Client: What chemical problem does this site on the bacterial co-chaperonin GroES pose for an antibody Fv?

Consultant: It mixes exposed hydrophobic side chains with charged ones, many of them acidic. A binder has to cover the greasy patches without burying charges or backbone groups unpaired. Every structure and binding effect I describe is inferred by computation, not observed.

Client: The target sequence is: MRIKPLGDRVVIKRLEAEEKTKSGIVLPGSAKEKPQEAEIVAVGPGGLVDGKEVRMEVKVGDKVLFSKYSGTEVKLDGEEYTILRQNDILAIVE

The starting Fv is: VH: QVQLKESGPGLVAPSQSLSITCTVSGFSLSSYVLHWVRQPPGKGLEWLGVIFLFGPTDYNSALMSRVSISKDNSKSQVFLKMKSLQTDDTAMYYCARNNRRFGFGRFELDYWGQGTSVTVSS VL: QAVVTQESALTTSPGETVTLTCRSSTGAVTTSNYVNWVQEKPDHLFTGLIGGTSNRFPGVPARFSGSLIGDKAALTITGAQTEDEAIYFCALSNRDGVVFGGGTKLTVL

Backbone model:
Amino acid sequence: MRIKPLGDRVVIKRLEAEEKTKSGIVLPGSAKEKPQEAEIVAVGPGGLVDGKEVRMEVKVGDKVLFSKYSGTEVKLDGEEYTILRQNDILAIVE
Amino acid sequence: QVQLKESGPGLVAPSQSLSITCTVSGFSLSSYVLHWVRQPPGKGLEWLGVIFLFGPTDYNSALMSRVSISKDNSKSQVFLKMKSLQTDDTAMYYCARNNRRFGFGRFELDYWGQGTSVTVSS
Amino acid sequence: QAVVTQESALTTSPGETVTLTCRSSTGAVTTSNYVNWVQEKPDHLFTGLIGGTSNRFPGVPARFSGSLIGDKAALTITGAQTEDEAIYFCALSNRDGVVFGGGTKLTVL
């Protein structure tokens, strides 16, 4: 399977977090808005997007933080991915 | 049981091209990232590059004009191609598995092939 | 380009603790370098030992441990055994690639 994002889009795979708390207590509200970690699995070519020249600053293999509300989820070969614009990536984690 | 095996030409003339095949078993190339590494005689290891799950590659910047990595998941094979070989490209060539499915930033080479010897000589 | 430096050779005895080090020319070694340790035994037999600075791969004996000591990465073998005689490479990685050290030849006598 191949996926090639267009323009300034990227494809990410969320890194599964250990979501269990020590006692099973779920933190209300705040967990919904925390950024999530993901790995970049594909990067679009950039170029002219909406009248602006966009240079892609991420590359495949980068670990990134992104907002949980960003992008479009897609399921490919039984695995779930998210397609975002680069602008929705908050940080590269080094 | 995880296994990797390299197969290459053995002897290559200077200025010619090299093709090496890494055949894997015990895991799927759709699930694991693979690297190529070489070791010149009597010397240390040199990283050549990586191929990610969906086909993107990254290469050692000193060699990137001459190195190409590709794969065929259905055949469980990863390919290394190098062009414009010189005598200092003589080395053992290895493929190695990255321990984690996603994680170039978590470089963890757990299983290595036994290597294939390549000699560049006229 | 970073130069990664290791001791060229070390000698130890069975039962002793020995520490191998790994230094970068570009600065202190940190967890962001995702340090790997790899063992080479005779006939080009390579086995991964440790990734991510301190994480032993499955099946690697507990006597092998990885850490950071000062500005260097370290591989410590607690209670060395004769079968530990080998060449040990460290590797540092980042977004731009992977650089191996020159390797340390460990002799166990």
């Amino acid at each position: 399977m191949r996926i090639k994002p267009l323009g300034d889009r990227v494809v990410i795979k969320r890194l599964e977090a250990e979501e269990k708390t020590k006692s099973g207590i779920v933190l209300p509200g705040s967990a919904k808005e925390k950024p999530q970690e993901a790995e970049i699995v594909a990067v679009g070519p950039g170029g002219l997007v909406d009248g602006k020249e966009v240079r892609m600053e991420v590359k495949v293999g980068d670990k990134v933080l992104f907002s949980k509300y960003s992008g479009t989820e897609v399921k490919l070969d039984g695995e779930e991915y998210t397609i975002l614009r680069q602008n929705d990536i908050l940080a590269i984690v080094e | 049981q995880v296994q990797l095996k390299e197969s290459g030409p053995g002897l290559v003339a200077p200025s010619q091209s090299l093709s090496i095949t890494c055949t894997v078993s015990g895991f799927s190339l759709s699930s694991y990232v693979l690297h190529w590494v070489r070791q010149p005689p009597g010397k240390g290891l040199e990283w050549l590059g990586v191929i990610f799950l969906f086909g993107p590659t990254d290469y050692n910047s000193a060699l990137m004009s001459r190195v190409s990595i590709s794969k065929d998941n259905s055949k469980s094979q990863v390919f290394l191609k190098m062009k414009s070989l010189q005598t200092d490209d003589t080395a053992m060539y290895y493929c190695a598995r990255n321990n984690r499915r996603f994680g170039f930033g978590r470089f963890e080479l757990d299983y290595w092939g036994q290597g294939t010897s390549v000699t560049v000589s006229s | 380009q970073a130069v990664v430096t290791q001791e060229s050779a070390l000698t130890t005895s069975p039962g002793e603790t020995v520490t191998l080090t790994c230094r970068s020319s570009t600065g202190a070694v940190t967890t962001s370098n995702y340090v790997n340790w790899v063992q080479e035994k005779p006939d080009h037999l390579f086995t991964g030992l440790i990734g991510g600075t301190s994480n032993r791969f499955p099946g690697v004996p507990a006597r092998f441990s990885g850490s950071l000591i000062g500005d260097k990465a370290a591989l410590t073998i607690t209670g060395a055994q004769t079968e530990d005689e080998a060449i040990y490479f460290c590797a540092l990685s980042n977004r731009d690639g992977v650089v191996f050290g020159g390797g340390t030849k460990l002799t166990v006598l």

Where does it sit?

Consultant: Numbering runs sequentially along each chain, and residues without a VH or VL label belong to GroES. VH Phe52 and Phe54, in CDR-H2, cover a patch around Val41 and Val60. CDR-H3 reaches Glu39 and Glu79, while VL Arg95, in CDR-L3, pairs with Asp62. Each trial is compared with the parent sequence, meaning the best design so far.

Client: What does VL Asp96→Tyr do in CDR-L3?

Consultant: Predicted binding is much weaker, with no reliable pose. The aspartate only grazes Lys59, so its contacts hardly explain this. Losing a negative charge near that lysine, or adding bulk, may be responsible.

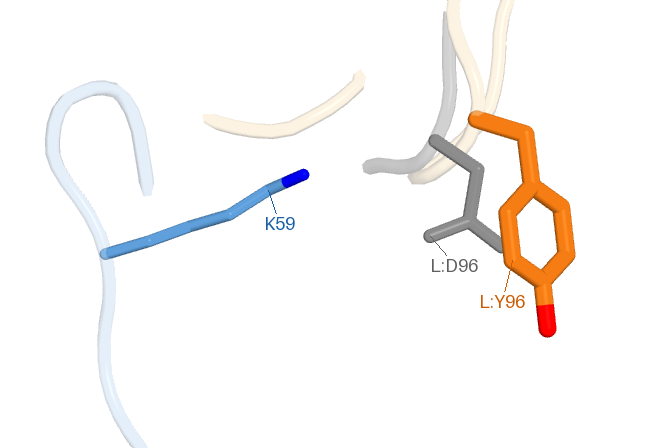
VL Asp96→Tyr is overlaid on the earlier pose near Lys59, with old side chains gray, new ones orange and target residues blue. Only one of the repeated predictions is pictured each time, with dashes for its possible hydrogen bonds; the text follows the consensus of the predictions, so the two can differ.

Client: And VH Pro56→Val, in CDR-H2?

Consultant: Predicted binding is essentially unchanged. Valine rests against Val60 as proline does, one small hydrophobic group replacing another. The parent sequence stays.

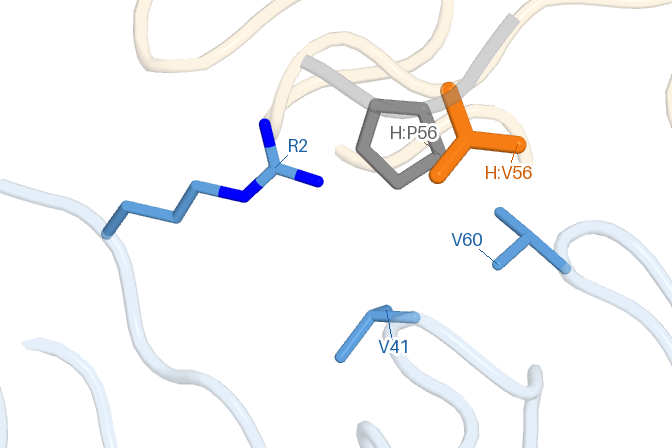
VH Pro56→Val is shown with Arg2, Val41 and Val60.

Client: What about VH Pro56→Gln?

Consultant: It outperforms the parent sequence in silico and is carried forward. Glutamine keeps the Val60 contact and hydrogen-bonds to the Val43 backbone, which probably accounts for the gain. Elsewhere, VH Arg106 gains a hydrogen bond to the Val60 backbone, and VH Phe52 loses touch with Gly61.

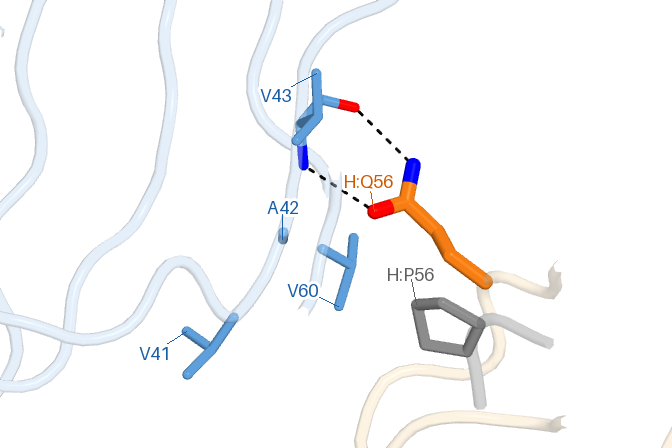
VH Pro56→Gln is shown with Val41, Ala42, Val43 and Val60.

Client: How does VH Gln56→Tyr fare?

Consultant: Predicted binding is far weaker, and no dependable pose emerges. A rigid ring may be unable to reproduce glutamine's combination of Val60 packing and a hydrogen bond to Val43. Glutamine stays.

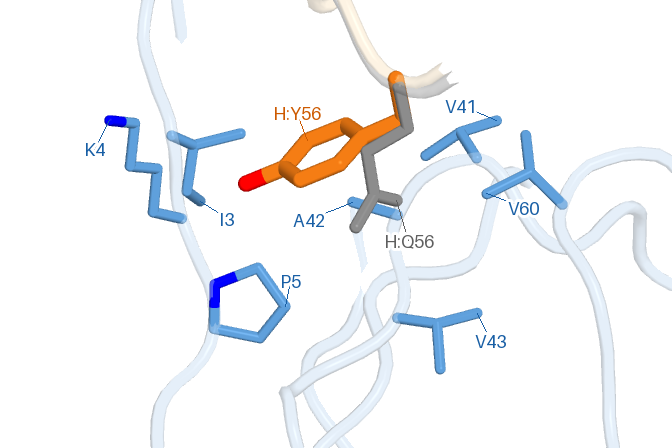
VH Gln56→Tyr is overlaid on the earlier pose near Ala42, Val43 and Val60.

Client: Take VH Leu53→Val/Asn98→Arg, in CDR-H2 and CDR-H3.

Consultant: Predicted binding is stronger, and both mutations enter the parent sequence. Neither old residue has a lasting target contact. Now the valine lies against Val41, and the long, positive arginine forms a salt bridge with Glu39. VH Phe52 regains Gly61, while VH Phe54 and Gln56 reach Ala42. This trial alone cannot divide the credit.

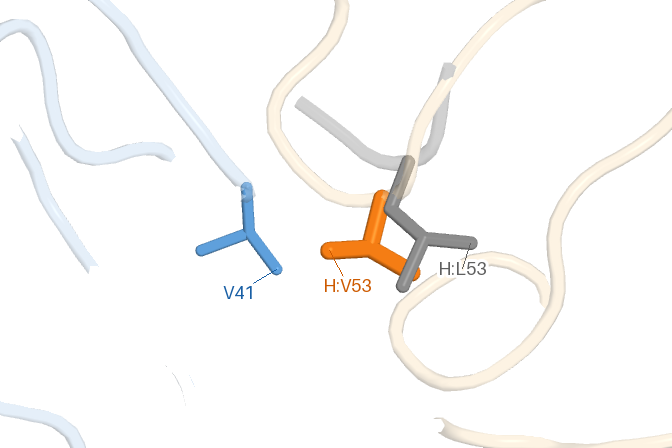
VH Leu53→Val is shown with Val41.

Client: What happens with VH Arg98→Gly/Phe102→Leu, both in CDR-H3?

Consultant: The pair underperforms in silico and is dropped. Glycine gives up the Glu39 salt bridge, and leucine does not maintain the ring's packing on Lys13, Val41 and Tyr81. The pose shifts, and other contacts go, including VH Val53 against Val41. Either mutation could contribute.

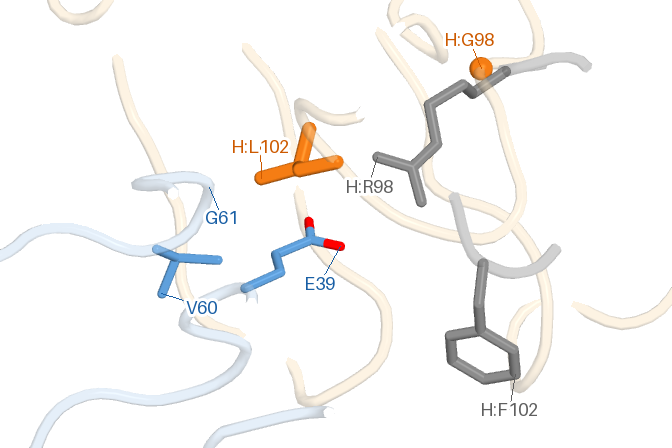
VH Arg98→Gly/Phe102→Leu is shown near Glu39, Val60 and Gly61, with the old binder overlaid on the new pose.

Client: And VH Asp58→Ser with VL Arg95→Pro/Asp96→Ser?

Consultant: Predicted binding is much weaker, without a credible pose. In the parent sequence, VH Asp58 of CDR-H2 pairs with Lys59, and VL Asp96 brushes it. VL Arg95 bridges to Asp62, hydrogen-bonds to the Glu57 backbone and touches Lys59 and Ile92. All three charges vanish together, so none can be singled out.

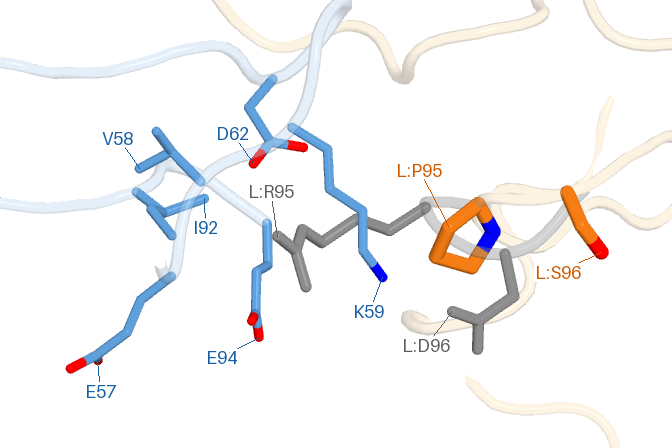
VL Arg95→Pro/Asp96→Ser is shown with Glu57, Lys59, Asp62 and Ile92.

Client: What about VH Ser31→Leu/Leu34→Val/Asp58→Leu?

Consultant: This combination outperforms the parent sequence in silico and replaces it. In CDR-H1, VH Leu31 packs against Glu79, where serine has no steady contact, and VH position 34 stays off the target before and after. VH Leu58 gives up the Lys59 salt bridge, so that bridge appears dispensable. VH Phe102 also leaves Lys13, and VL Arg95 sits near the like charge of Lys59. The new packing may help, but the contacts do not fully explain the gain.

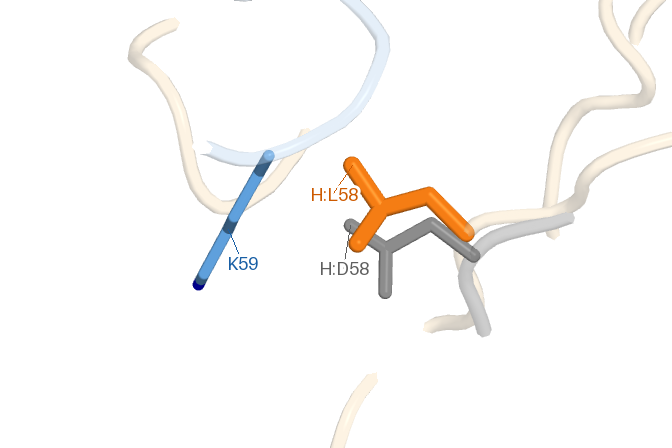
VH Asp58→Leu is shown with Lys59.

Client: How does VH Phe52→Met/Arg98→Lys do?

Consultant: Predicted binding is weaker, so neither is kept. Lysine preserves the Glu39 salt bridge, while methionine holds Val60 but loses Gly61. VH Phe54 also loses a backbone hydrogen bond to Arg2, and VL Arg95 moves off Lys59. A flat ring may cover the glycine better, though the lysine could share the blame.

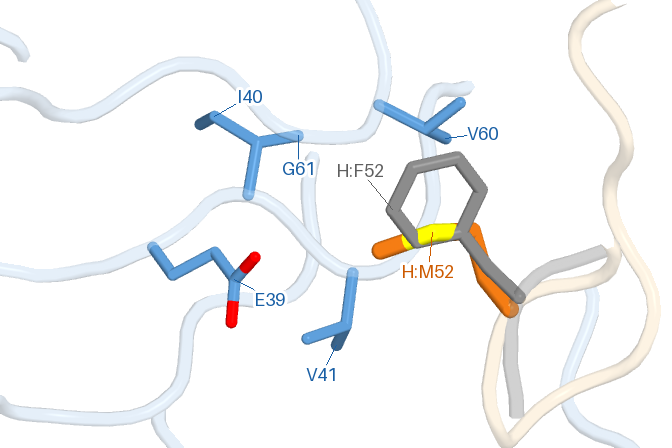
VH Phe52→Met is shown with Glu39, Val41, Val60 and Gly61.

Client: And VH Arg98→Asn by itself?

Consultant: This reversion underperforms in silico. Short, neutral asparagine loses Glu39, which suggests that the arginine's salt bridge contributes in its own right. The loop's contacts also rearrange: VH Arg101 takes over Glu79 from VH Arg100, and VH Phe102 touches Lys13 and Glu79. Arginine stays.

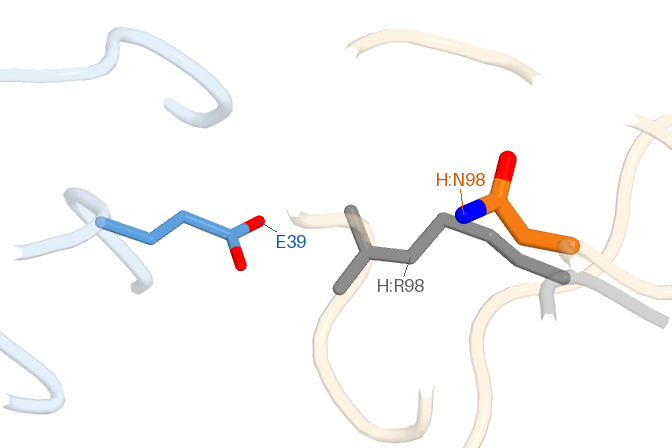
VH Arg98→Asn is shown with Glu39.

Client: What comes of VH Phe52→Tyr/Gln56→Tyr/Arg100→Tyr?

Consultant: Predicted binding is weaker, and the set is dropped. VH Tyr52 keeps Val60 and Gly61 and adds a hydrogen bond to Glu39. VH Tyr56 packs on Ala42 and Val60, so a ring can fit here, but the Val43 hydrogen bond is gone. VH Tyr100 trades the Glu79 salt bridge for a faint touch on Lys13. Those polar losses plausibly outweigh the gain.

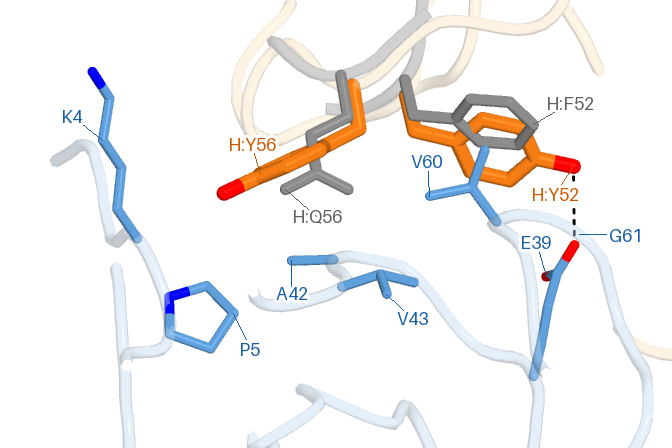
VH Phe52→Tyr/Gln56→Tyr is shown with Glu39, Ala42, Val43, Val60 and Gly61.

Client: Consider VH Arg106→Tyr with VL Arg95→His.

Consultant: They underperform badly in silico, leaving no trustworthy pose. In the parent sequence, VH Arg106 of CDR-H3 now hydrogen-bonds to the Val93 backbone, while VL Arg95 holds Glu57 and Asp62. Neither ring offers arginine's flexible reach or dependable charge, but their effects cannot be separated.

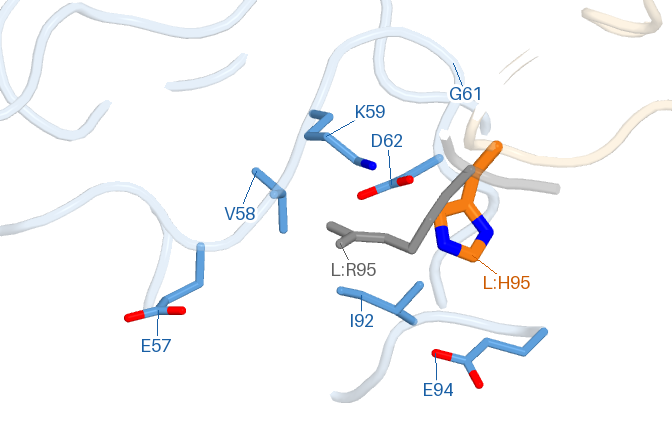
VL Arg95→His is shown with Glu57, Lys59 and Asp62.

Client: What does VL Arg95→Pro do alone?

Consultant: Predicted binding is far weaker. The Asp62 salt bridge and Glu57 backbone hydrogen bond disappear, leaving a glancing contact with Lys59, and VH Phe54 loses its hydrogen bond to Arg2. The arginine looks like an anchor despite the nearby lysine, although proline may also distort the loop.

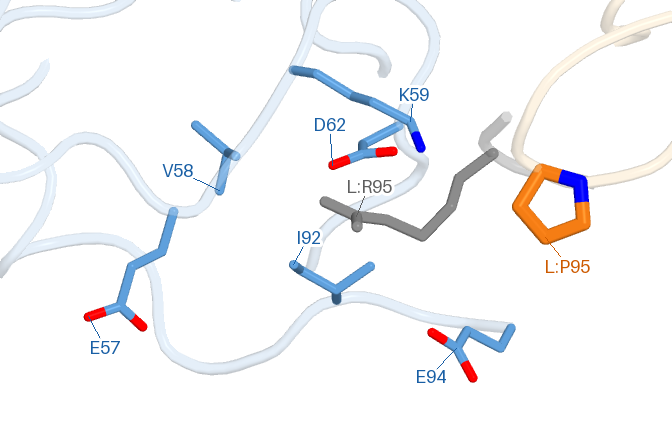
VL Arg95→Pro is shown with Glu57, Lys59 and Asp62.

Client: And VH Phe54→Met with VL Ser32→Arg/Arg95→Glu?

Consultant: The variant underperforms severely in silico and has no reliable pose. It replaces a ring nestled among Met1, Ile3, Val41, Leu76 and Tyr81, along with a CDR-L1 serine that hydrogen-bonds to the Glu94 backbone. It also puts an acid where Asp62 has a positive partner. Repulsion is plausible, but no mutation is isolated.

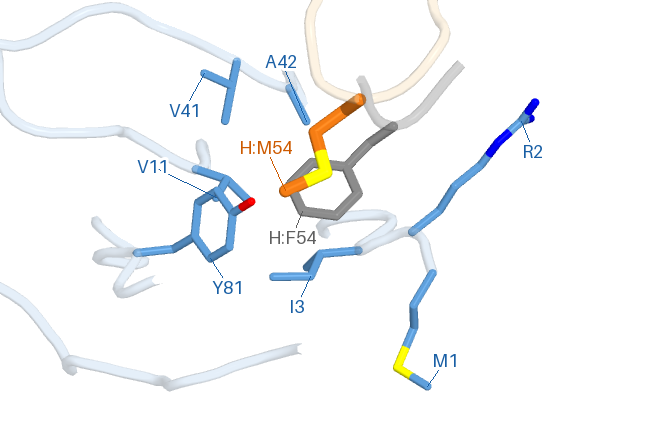
VH Phe54→Met is shown with Met1, Ile3, Val41 and Tyr81.

Client: How about VH Gln56→Phe with VL Ser32→His?

Consultant: Predicted binding is much weaker. Histidine keeps the Glu94 hydrogen bond and adds packing there. Phenylalanine retains Ala42 and Val60 but cannot hydrogen-bond to Val43, and VH Phe54 loses Arg2. The tyrosine results make the ring the likelier cause, without clearing the histidine.

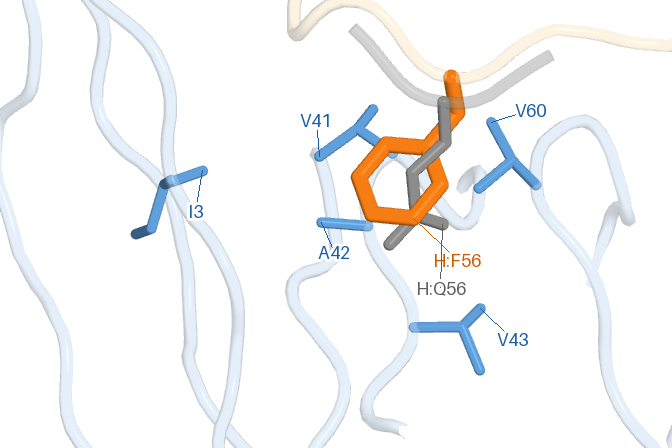
VH Gln56→Phe is shown with Ala42, Val43 and Val60.

Client: What does VH Phe54→Trp do?

Consultant: It underperforms the parent sequence in silico. Tryptophan keeps most contacts, swapping Met1 for Val11, and VL Tyr34 gains Glu94. However, VH Gln56 loses Ala42 and its Val43 hydrogen bond, so the larger ring may displace its neighbor.

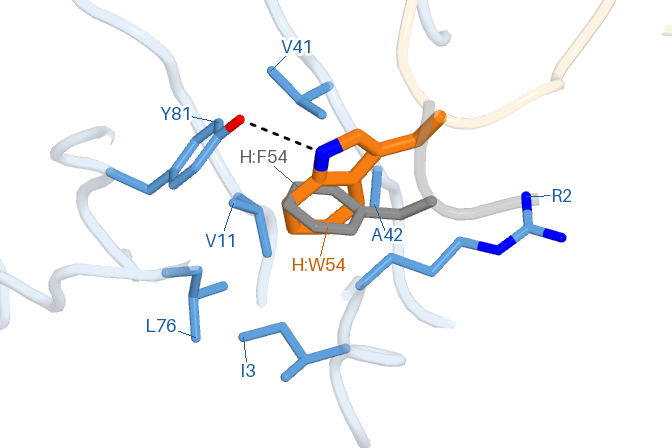
VH Phe54→Trp is shown with Ile3, Val11, Val41, Leu76 and Tyr81.

Client: And VH Arg100→Lys?

Consultant: Predicted binding is about level, and the parent sequence stays. Lysine makes the same Glu79 salt bridge, suggesting that either long, positive side chain serves.

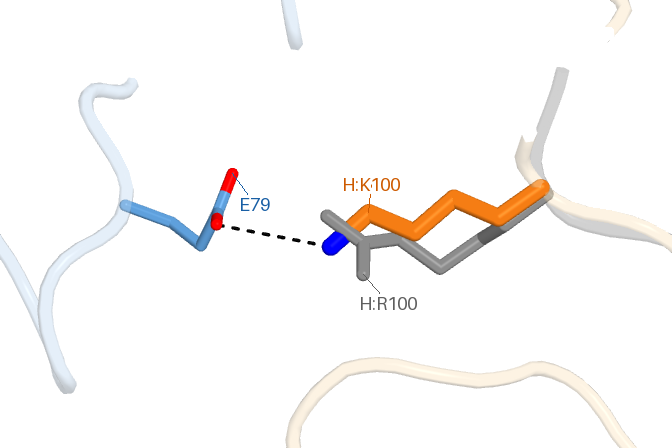
VH Arg100→Lys is shown with Glu79.

Client: What about VH Phe54→Leu?

Consultant: It performs comparably in silico, and phenylalanine is retained. Leucine touches Val11, Val41 and Ala42 but gives up the ring's other contacts and the Arg2 hydrogen bond. The contacts do not explain why this costs so little. Covering Val41 and Ala42 without crowding may be enough.

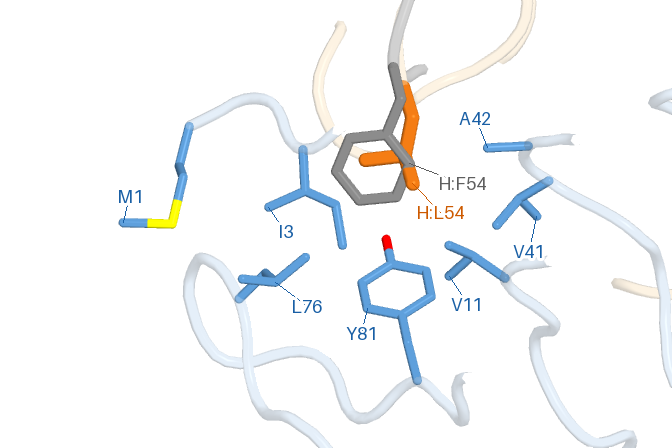
VH Phe54→Leu is shown with Val11, Val41 and Ala42.

Client: Which design is best overall?

Consultant: The one carrying VH Ser31→Leu/Leu34→Val/Leu53→Val/Pro56→Gln/Asp58→Leu/Asn98→Arg, with VL unchanged. Its predicted binding is far stronger than the starting design's, and its modelled interface is confident. In that model, VL Asp96 forms a salt bridge with Lys59, and VH Phe102 lies along Leu15 to Glu18.

Its sequence is: VH: QVQLKESGPGLVAPSQSLSITCTVSGFSLSLYVVHWVRQPPGKGLEWLGVIFVFGQTLYNSALMSRVSISKDNSKSQVFLKMKSLQTDDTAMYYCARRNRRFGFGRFELDYWGQGTSVTVSS VL: QAVVTQESALTTSPGETVTLTCRSSTGAVTTSNYVNWVQEKPDHLFTGLIGGTSNRFPGVPARFSGSLIGDKAALTITGAQTEDEAIYFCALSNRDGVVFGGGTKLTVL

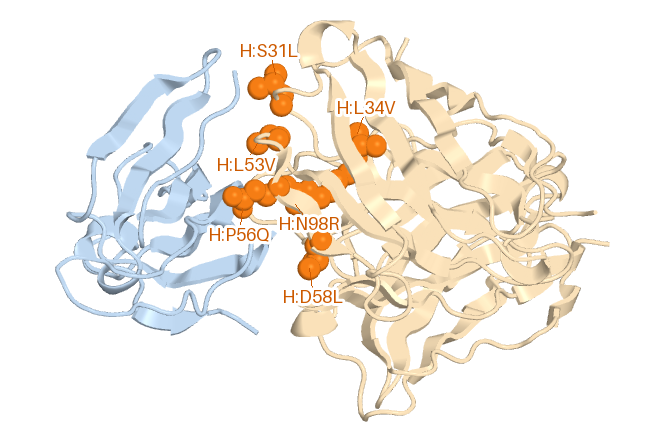
The whole final complex is shown with GroES pale blue, the Fv pale orange and side chains that differ from the start as orange spheres.

Client: So what does this target want from a binder?

Consultant: The predictions favor a hydrophobic center held by well-placed polar contacts. VH position 54 suits phenylalanine or leucine over Val41 and Ala42. VH Phe52 covers Val60 and Gly61, though its role is never tested alone. VH position 56 does best with glutamine, which both packs and bonds to the Val43 backbone.

Around that center, they favor long, positive side chains facing the acids: VL Arg95 for Asp62, VH Arg98 for Glu39, and arginine or lysine at VH position 100 for Glu79. They also favor keeping VL Asp96 beside Lys59, whereas the acid at VH position 58 appears expendable. They argue against tryptophan at VH position 54, aromatic rings at VH position 56, tyrosine at VL position 96, and giving up the arginine at VH position 98 or VL position 95.